Worked trials on a nanobody against phosphoribosylanthranilate isomerase

The target is N-(5'-phosphoribosyl)anthranilate isomerase from an unclassified Gemmatimonadota bacterium, an enzyme of tryptophan biosynthesis; the chain used here may be only one domain of it. The binder is a nanobody, a single antibody domain that usually meets its target through three loops, CDR1, CDR2 and CDR3. Every structure and every outcome below is computed, not measured, so read each binding effect as a prediction drawn from models.

Target sequence: MGVEIKFCGLTRADDARVALSLGAAYLGFILAPSPRRLTLEQGAALLASLDAGATAPPARRARRVGVVAGADVRSIVQAVDTLGLDVVQLHGVDDERLVPALRAATRAQLWSVVHVGADGVDEKRLTSAARADGVVLDAKVDGVLGGTGRAFDWARVARAVDPFRGVRPIILAGGLRPDNVARAIALFAPDVVDVSSGVEAAPGCKDPARMRAFADAVHGAGGR
Starting nanobody: QVQLVESGGGLVQPGGSLRLSCAASGFTLSSYEMYWVRQAPGKGPEWLSHMSSGSGGTKYTDSVKGRFTISRDNAKNTLYLQMNSLKPDDTAVYYCVASEDEDYLEPYWGQGTQVTVSS

Predicted complex (target, then binder):
Amino acid sequence: MGVEIKFCGLTRADDARVALSLGAAYLGFILAPSPRRLTLEQGAALLASLDAGATAPPARRARRVGVVAGADVRSIVQAVDTLGLDVVQLHGVDDERLVPALRAATRAQLWSVVHVGADGVDEKRLTSAARADGVVLDAKVDGVLGGTGRAFDWARVARAVDPFRGVRPIILAGGLRPDNVARAIALFAPDVVDVSSGVEAAPGCKDPARMRAFADAVHGAGGR
Amino acid sequence: QVQLVESGGGLVQPGGSLRLSCAASGFTLSSYEMYWVRQAPGKGPEWLSHMSSGSGGTKYTDSVKGRFTISRDNAKNTLYLQMNSLKPDDTAVYYCVASEDEDYLEPYWGQGTQVTVSS
Repeated sequence: MGVEIKFCGLTRADDARVALSLGAAYLGFILAPSPRRLTLEQGAALLASLDAGATAPPARRARRVGVVAGADVRSIVQAVDTLGLDVVQLHGVDDERLVPALRAATRAQLWSVVHVGADGVDEKRLTSAARADGVVLDAKVDGVLGGTGRAFDWARVARAVDPFRGVRPIILAGGLRPDNVARAIALFAPDVVDVSSGVEAAPGCKDPARMRAFADAVHGAGGR
Repeated sequence: QVQLVESGGGLVQPGGSLRLSCAASGFTLSSYEMYWVRQAPGKGPEWLSHMSSGSGGTKYTDSVKGRFTISRDNAKNTLYLQMNSLKPDDTAVYYCVASEDEDYLEPYWGQGTQVTVSS
């Protein structure tokens, strides 16, 4: 069981097809303001185009992730229903109220984002994220792996997320690229690696060669 | 408090050049994902260029690739957009945008600087 791949910020059906051909476990669609944003109408059209051209089984080969920020329960449920989302990724929300309300309103899995910076992780945010089905660590991997000269206490971060290991997915995000993902996997031992701009030719437009290089790096690290 | 202040806009003839500056305060510019965005009258925002945090890798949309260059000066905590071979279609308000991560959806925006390309 190797590390799974999420390609996020998909805006074009052809990019999503490349992601599927590379064995992506997750396809990510950003529904809030972003250079990569899709409206529900645009997302539905993209997914309809993808389904029409596919001979592969639905959902089981790649799960659909909707990325939201500051959205209420009603709008999130509408997105889940409209796009057939398997996962909702939650940015900047009060997990104590929102997650229980969403669990009552939808069967989609819920992922909470936790930012990891030079000062470590926000303990209150991490406690709230424990209510979710998965934890997205936005680790700014370049700062960690690139030798910025600042001490970074990965032992504290690793210890803080240890209760989730084997119980809930750990999704690593934040500046991942083909040239750093294998080292990030070795350092973090994540269940999922999540890439967006690191495989783009322009904001919102993926580069197939970079996507392939990313997948190759992940599969090589996972096959050791 | 995060602040971004753009400058360097103005009136320029077609084919001309301008350099926009974005002075950042309240954060270390190289730790953020940085973008240049423009908004022409009656149009939605167009995300022109991106500089990644840390490494400083750059990306451009097709409409400006080869003509515009994003750069930064970490000592001055300032982002730049060098704009060459300007066209009337480049007329817009230009914004500097900062985000803590590549997928984070609550970016900080500057107040914008007007660029007008006209005879």

Residues are numbered sequentially along each chain, not by an antibody scheme. The starting design has no dependable placement on the target: the modelling does not settle on one way for it to sit, so its contacts cannot be described. It serves as the first parent. Each trial makes one mutation in the current parent, and a mutation is carried forward only if the variant is predicted to bind better.

1. Explain how His50 to Lys, in CDR2 of the binder, changes binding to the target. It is predicted to leave binding about as it was, so the parent stays. The modelled Lys50 forms a salt bridge with the target's Asp119, a natural pairing of positive with negative charge. Because the parent has no dependable pose, there is no telling what His50 did before, and the contacts do not show why the new bridge brings no gain.

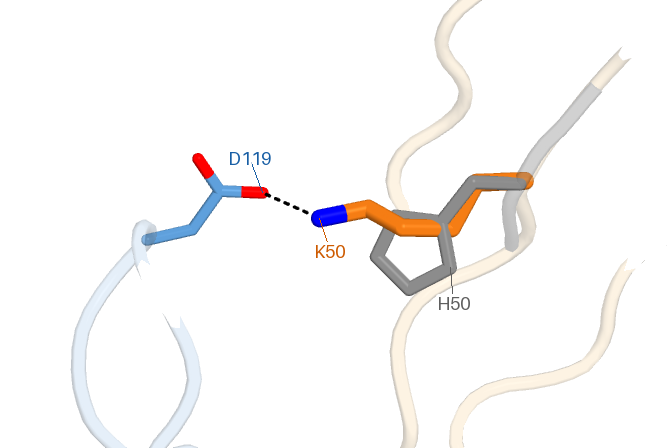
Close-up of His50 to Lys, the old binder laid onto the new pose, with the old side chain gray, the new one orange and the target's Asp119 blue. The close-ups each come from a single predicted structure, whose polar contacts are dashed; the text follows the consensus of the predictions, so the two can differ.

2. Could you kindly advise me whether Gly57 to Glu, also in CDR2, weakens or strengthens the grip of this binder on the target? It strengthens it, by prediction, and the variant becomes the new parent. Glycine has no side chain to offer, and its earlier surroundings are unknown for want of a reliable pose. Glu57 is modelled in a salt bridge with the target's Arg210. The likely reason for the gain is charge: an acid now meets a base.

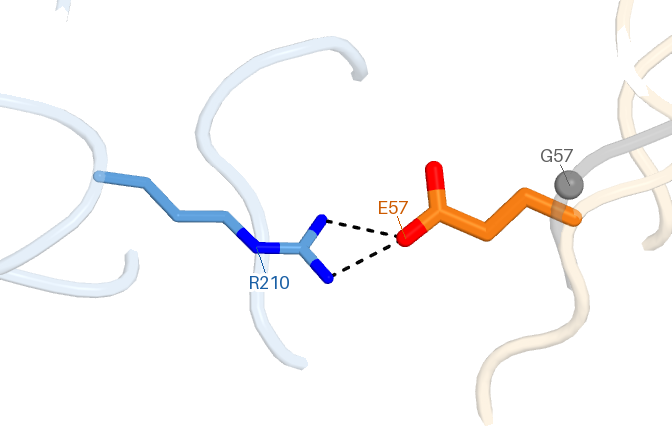
Close-up of Gly57 to Glu, with the target's Arg210.

3. What would you expect if Glu102 to Ile, in CDR3, were applied to the parent? Expect much weaker binding, according to the models; the parent is unchanged. In the parent, Glu102 is busy. Its backbone hydrogen-bonds to the target's Arg36, while its side chain hydrogen-bonds to the backbone of Gly175 and Ser197 and to the side chain of Ser197, which it also rests against. With Ile102 no trustworthy pose remains. Probably the greasy side chain fails here because it cannot form hydrogen bonds.

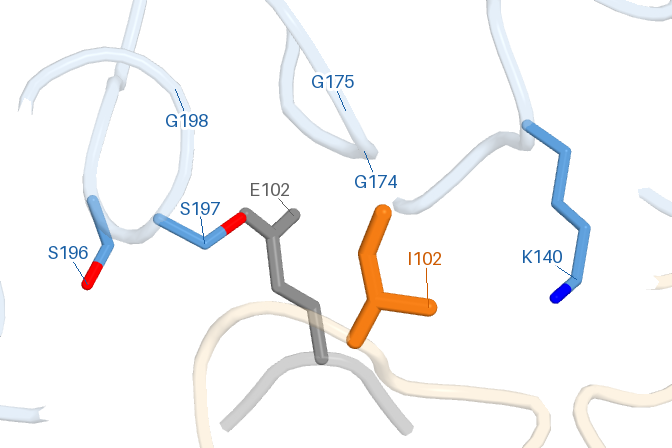
Close-up of Glu102 to Ile, with the target's Lys140, Gly174, Gly175, Ser196, Ser197 and Gly198.

4. Is the Glu100 to Gln variant, changed in CDR3, worse at binding the target than the parent? No, it is predicted to be about equivalent, and the parent stays. Glu100 meets the target through its backbone, which hydrogen-bonds to Lys140, and Gln100 keeps that same bond. Since the contact does not come from the side chain, exchanging an acid for its neutral look-alike plausibly matters little.

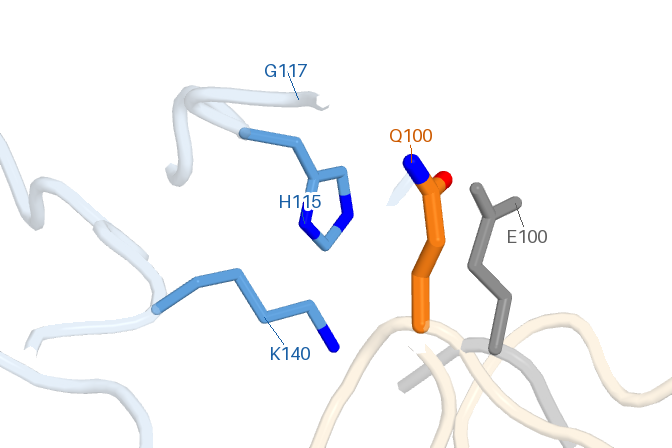
Close-up of Glu100 to Gln, with the target's His115, Gly117 and Lys140.

5. Does Lys59 to Asp, in CDR2, compromise binding relative to the parent? Yes, the models say it does, and the mutation is dropped. In the parent, the Lys59 side chain hydrogen-bonds to the backbone of the target's Ser197 and lies along Glu200, Ala201 and Ala202, although it also sits near the like-charged Arg210. The Asp59 variant has no reliable pose, so no replacement contacts can be named. One likely cause is length: aspartate is much shorter than lysine and would struggle to cover the same ground.

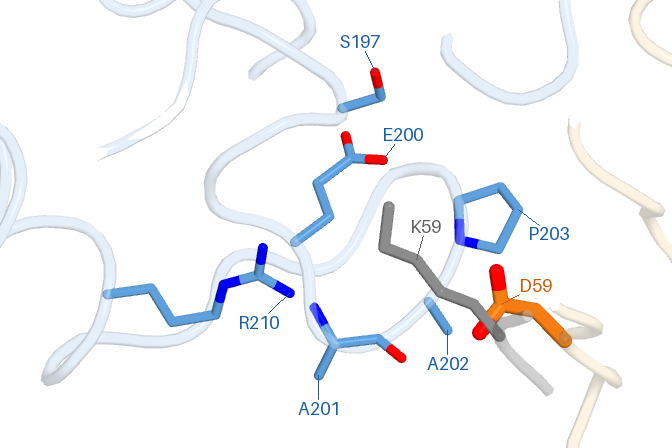
Close-up of Lys59 to Asp, with the target's Ser197, Glu200, Ala201, Ala202, Pro203 and Arg210.

6. Explain how Glu100 to Trp, a second change at this CDR3 position, alters binding to the target. It is predicted to leave binding roughly as is, and the parent stands. Trp100 keeps the backbone hydrogen bond to Lys140, and its large side chain adds contacts with His115, Gly117, Asp138 and Lys140, plus a hydrogen bond to the backbone of Asp138. But the whole pose shifts. Binder residues Ser31, Trp47 and Asp103 gain contacts with Lys140, Pro33 and Ser196, while Tyr35 loses Pro35 and Arg36, and Glu57 loses its salt bridge with Arg210. The new contacts may simply be paid for by the lost ones.

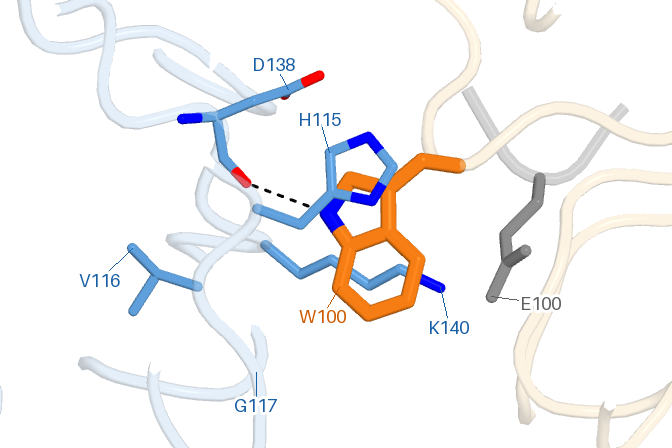
Close-up of Glu100 to Trp, with the target's His115, Val116, Gly117, Asp138 and Lys140.

7. Could you kindly advise me whether Asp103 to Tyr, in CDR3, weakens or strengthens the binder's grip? It strengthens it, the models predict, and Tyr103 is carried into the new parent. Asp103 rests against the target's Ile30 and hydrogen-bonds to Ser34 through its backbone. Tyr103 gives up that backbone bond but lies against Cys8, Ile30, His91 and Asp138, and its side chain hydrogen-bonds with Gln89 and Asp194. A broad aromatic ring with a polar tip probably suits this mixed surface better than a short acid.

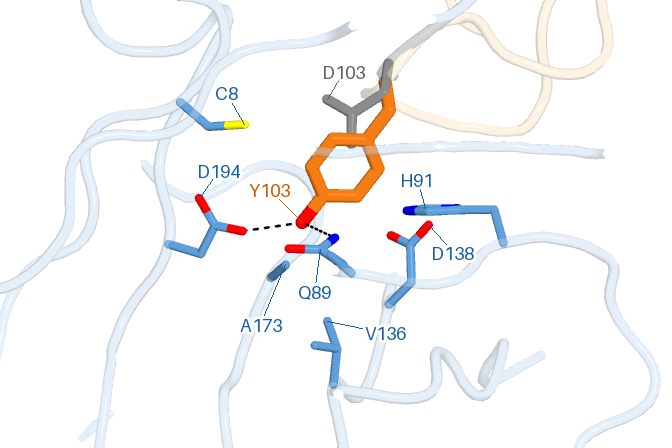
Close-up of Asp103 to Tyr, with the target's Cys8, Gln89, His91, Val136, Asp138, Ala173 and Asp194.

8. What would you expect if Glu102 to Gln, in CDR3, were applied to the parent? Expect weaker binding, on the models' evidence; the parent remains. Glu102's side chain hydrogen-bonds to the backbone of the target's Gly175 and Ser197 and rests against Ser196. Gln102 is left touching only Gly174. Elsewhere, Trp47 gains a contact with Ser34, and Ser55 loses a backbone hydrogen bond to Asp142. The likely cost is the lost hydrogen bonding, which so little new contact does not repay.

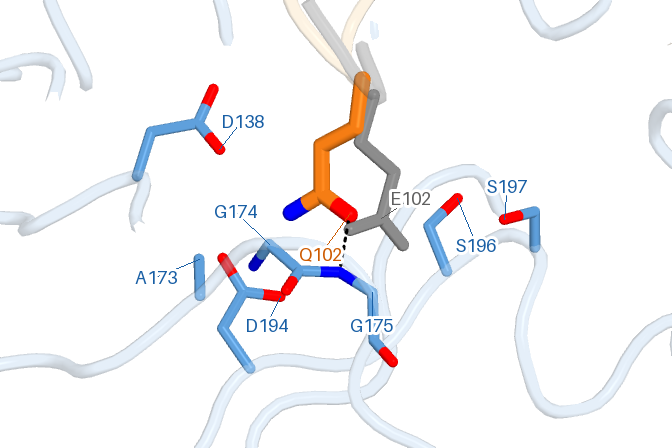
Close-up of Glu102 to Gln, with the target's Asp138, Ala173, Gly174, Gly175, Asp194, Ser196 and Ser197.

9. Is the Tyr103 to Asn variant worse at binding the target than the parent? Yes, it is predicted to be worse, so Tyr103 stays. The tyrosine touches Cys8, Ile30, His91 and Asp138 and hydrogen-bonds with Gln89 and Asp194. Asn103 keeps only Ile30 from that set, though it adds a backbone hydrogen bond to Ser34 and a side-chain one with Ser196; Trp47 also gains contact with Ser34. Asparagine can still hydrogen-bond, so the shortfall probably lies in its small size and missing ring.

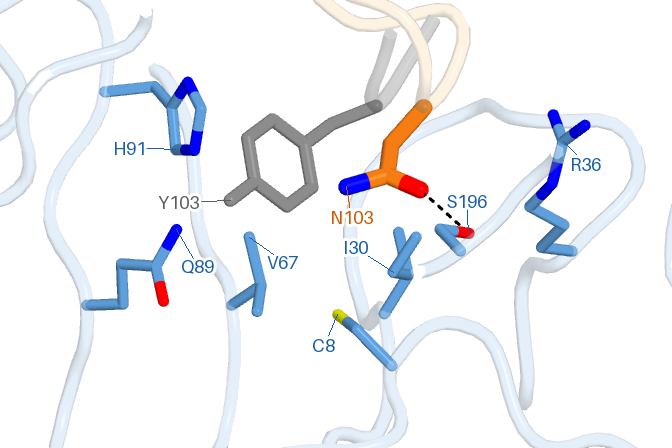
Close-up of Tyr103 to Asn, with the target's Cys8, Ile30, Arg36, Val67, Gln89, His91 and Ser196.

10. Does Glu106 to Gln, further along CDR3, compromise binding relative to the parent? No, it roughly matches the parent by prediction, and the parent is retained. Neither Glu106 nor Gln106 holds any lasting contact with the target. Small gains appear elsewhere, Trp47 against Ser34 and Lys59 against Ala202, without a visible benefit. A side chain that the target hardly meets can plausibly lose its charge at little cost.

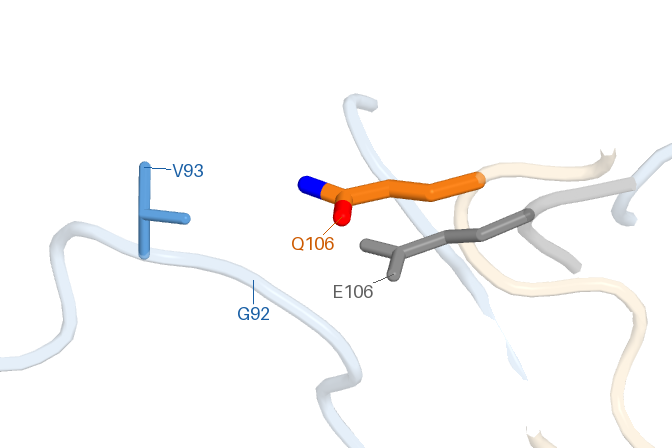
Close-up of Glu106 to Gln, with the target's Gly92 and Val93.

11. Explain how Leu105 to Val, in CDR3, changes binding to the target. It is expected to leave binding much as it is, and the parent does not change. Both side chains lie against the target's Ala69 and His91. Ser55 loses its backbone hydrogen bond to Asp142, with no clear penalty. Valine is slightly smaller than leucine but just as nonpolar, which probably explains why the exchange is tolerated.

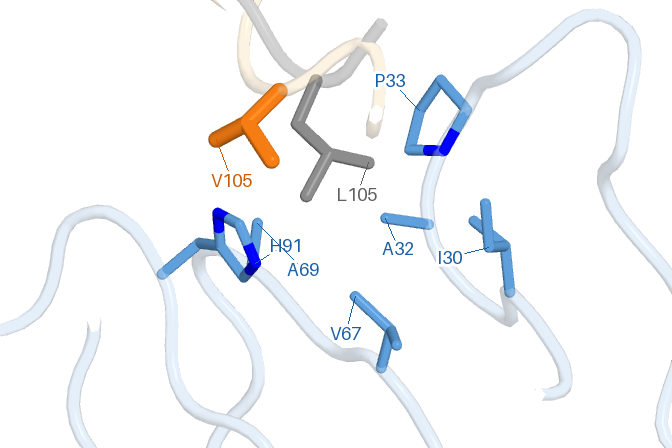
Close-up of Leu105 to Val, with the target's Ile30, Ala32, Pro33, Val67, Ala69 and His91.

12. Could you kindly advise me whether Tyr104 to Gly, in CDR3, weakens or strengthens the grip on the target? It strengthens it, and by a large margin in the predictions; the variant becomes the parent. Tyr104 lies against the target's Ser34 and Pro35, whereas Gly104 makes only faint contact with Pro33, Ser34, Pro35 and Arg36. Next door, the backbone of Tyr103 gains hydrogen bonds to Ser34 and Arg36. Glu102 loses its hydrogen bond to the backbone of Ser197 and comes near the like-charged Asp194. Perhaps removing a bulky side chain lets the neighbouring backbone come closer.

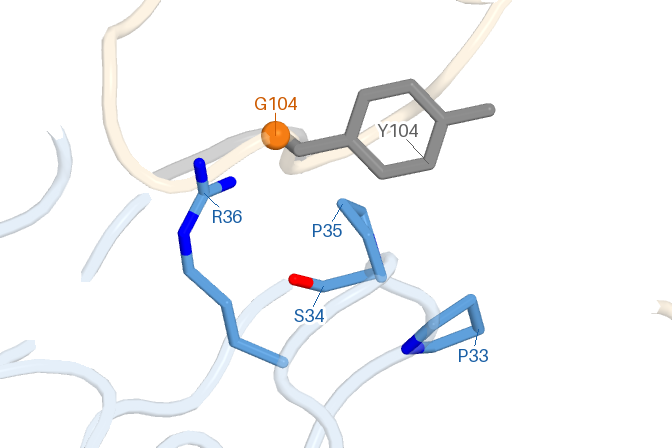
Close-up of Tyr104 to Gly, with the target's Pro33, Ser34, Pro35 and Arg36.

13. What would you expect if Glu102 to Tyr, in CDR3, were applied to this parent? Expect roughly unchanged binding, the models suggest, and Glu102 stays. The glutamate hydrogen-bonds to Arg36 through its backbone and to the backbone of Gly175 and Ser196 through its side chain; it also touches Ser196 and sits near the like-charged Asp194. Tyr102 has none of these, but lies against Lys140, Gly174 and Gly175, while Glu106 gains contact with Ala69. The ring's wider contact may make up for the lost hydrogen bonds.

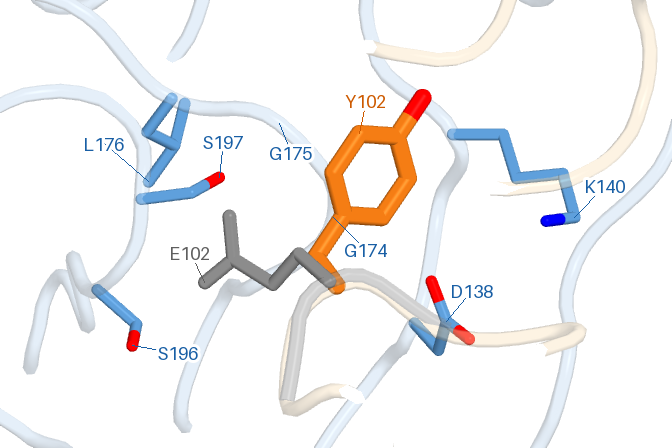
Close-up of Glu102 to Tyr, with the target's Asp138, Lys140, Gly174, Gly175, Leu176, Ser196 and Ser197.

14. Is the Asp101 to Glu variant, changed in CDR3, worse at binding the target than the parent? No, it is predicted to be about equal, and the parent holds. Asp101 only grazes the target's His91 and Asp138; Glu101 is drawn near Asp138, acid beside acid. Glu102 regains a hydrogen bond to the backbone of Ser197 and leaves the neighbourhood of Asp194, but its own backbone loses Arg36. These small gains and losses probably cancel.

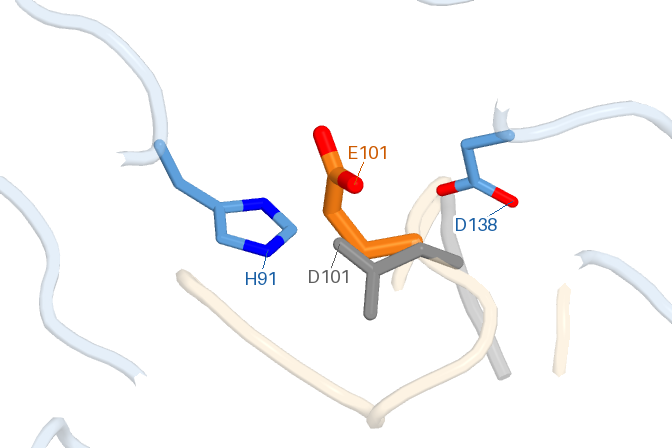
Close-up of Asp101 to Glu, with the target's His91 and Asp138.

15. Does Pro107 to Phe, near the end of CDR3, compromise binding relative to the parent? Yes, severely, in the models' view, and Pro107 stays. Both residues lie against the target's Pro33, and the only listed loss is the backbone hydrogen bond from Tyr103 to Arg36. That seems too little to explain so large a drop. Phenylalanine lacks proline's rigidity, so a disturbed loop is possible, but the contacts do not show it.

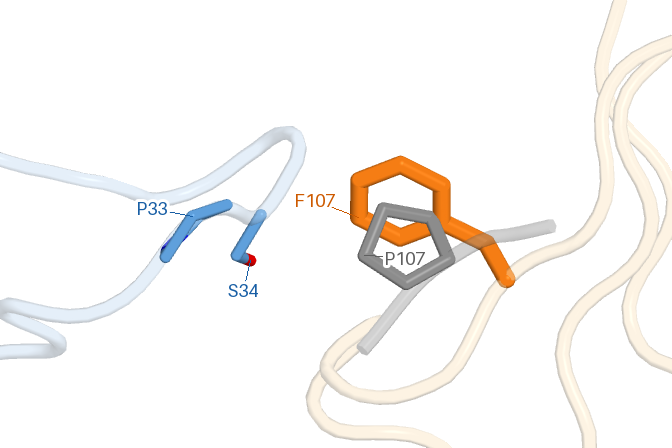
Close-up of Pro107 to Phe, with the target's Pro33 and Ser34.

The overall best is therefore the parent from trial 12, which carries Gly57 to Glu, Asp103 to Tyr and Tyr104 to Gly. It is predicted to bind far better than the starting design, and its modelled pose is a confident one.

Final nanobody: QVQLVESGGGLVQPGGSLRLSCAASGFTLSSYEMYWVRQAPGKGPEWLSHMSSGSGETKYTDSVKGRFTISRDNAKNTLYLQMNSLKPDDTAVYYCVASEDEYGLEPYWGQGTQVTVSS

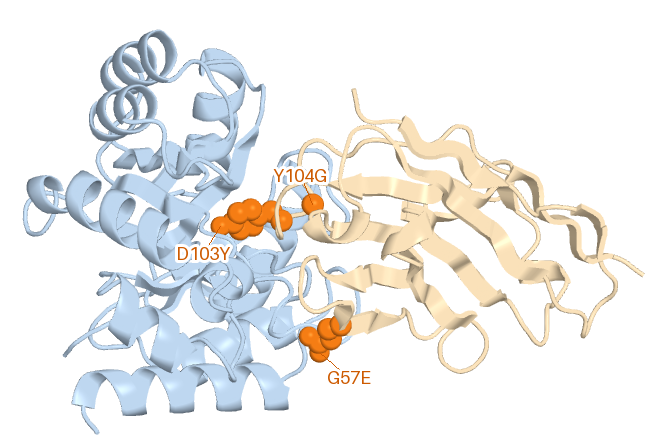
The whole final complex, target pale blue and binder pale orange, with the side chains that differ from the start shown as orange spheres.

What does this target want from a binder? The predictions favor a CDR3 that carries most of the interface, with CDR2 holding one edge. At 103 they favor a large aromatic residue with a polar tip: Tyr outranks both Asp and Asn, and in the final model it reaches Cys8, Ile30, Gln89, His91 and Asp194. Beside it, at 104, Gly is strongly preferred to Tyr, the only other residue tried. At 102 the side chain should either hydrogen-bond, as Glu does, or offer broad contact, as Tyr seems to; Ile and Gln both fall short, though Tyr was tried only with Gly104 in place.

In CDR2, an acid at 57 suits Arg210, and a long basic side chain at 59 suits the stretch from Ser197 to Ala201, where a short acid does poorly. Pro107 is best left alone, at least as far as Phe is concerned, even though the reason is unclear.

Other positions are more forgiving. Position 100 accepts Gln or Trp, since its backbone supplies the bond to Lys140, and the mild changes tried at 101, 105 and 106 matter little. Lys at 50 was neutral, but only in the starting design, so its effect in the final one is unknown. Ser31, Tyr35 and Trp47 also touch the target in the final model, yet none was mutated, so their importance remains open. The broad lesson is that an added contact does not guarantee a predicted gain, and a smaller side chain can be favored when its neighbours fit better.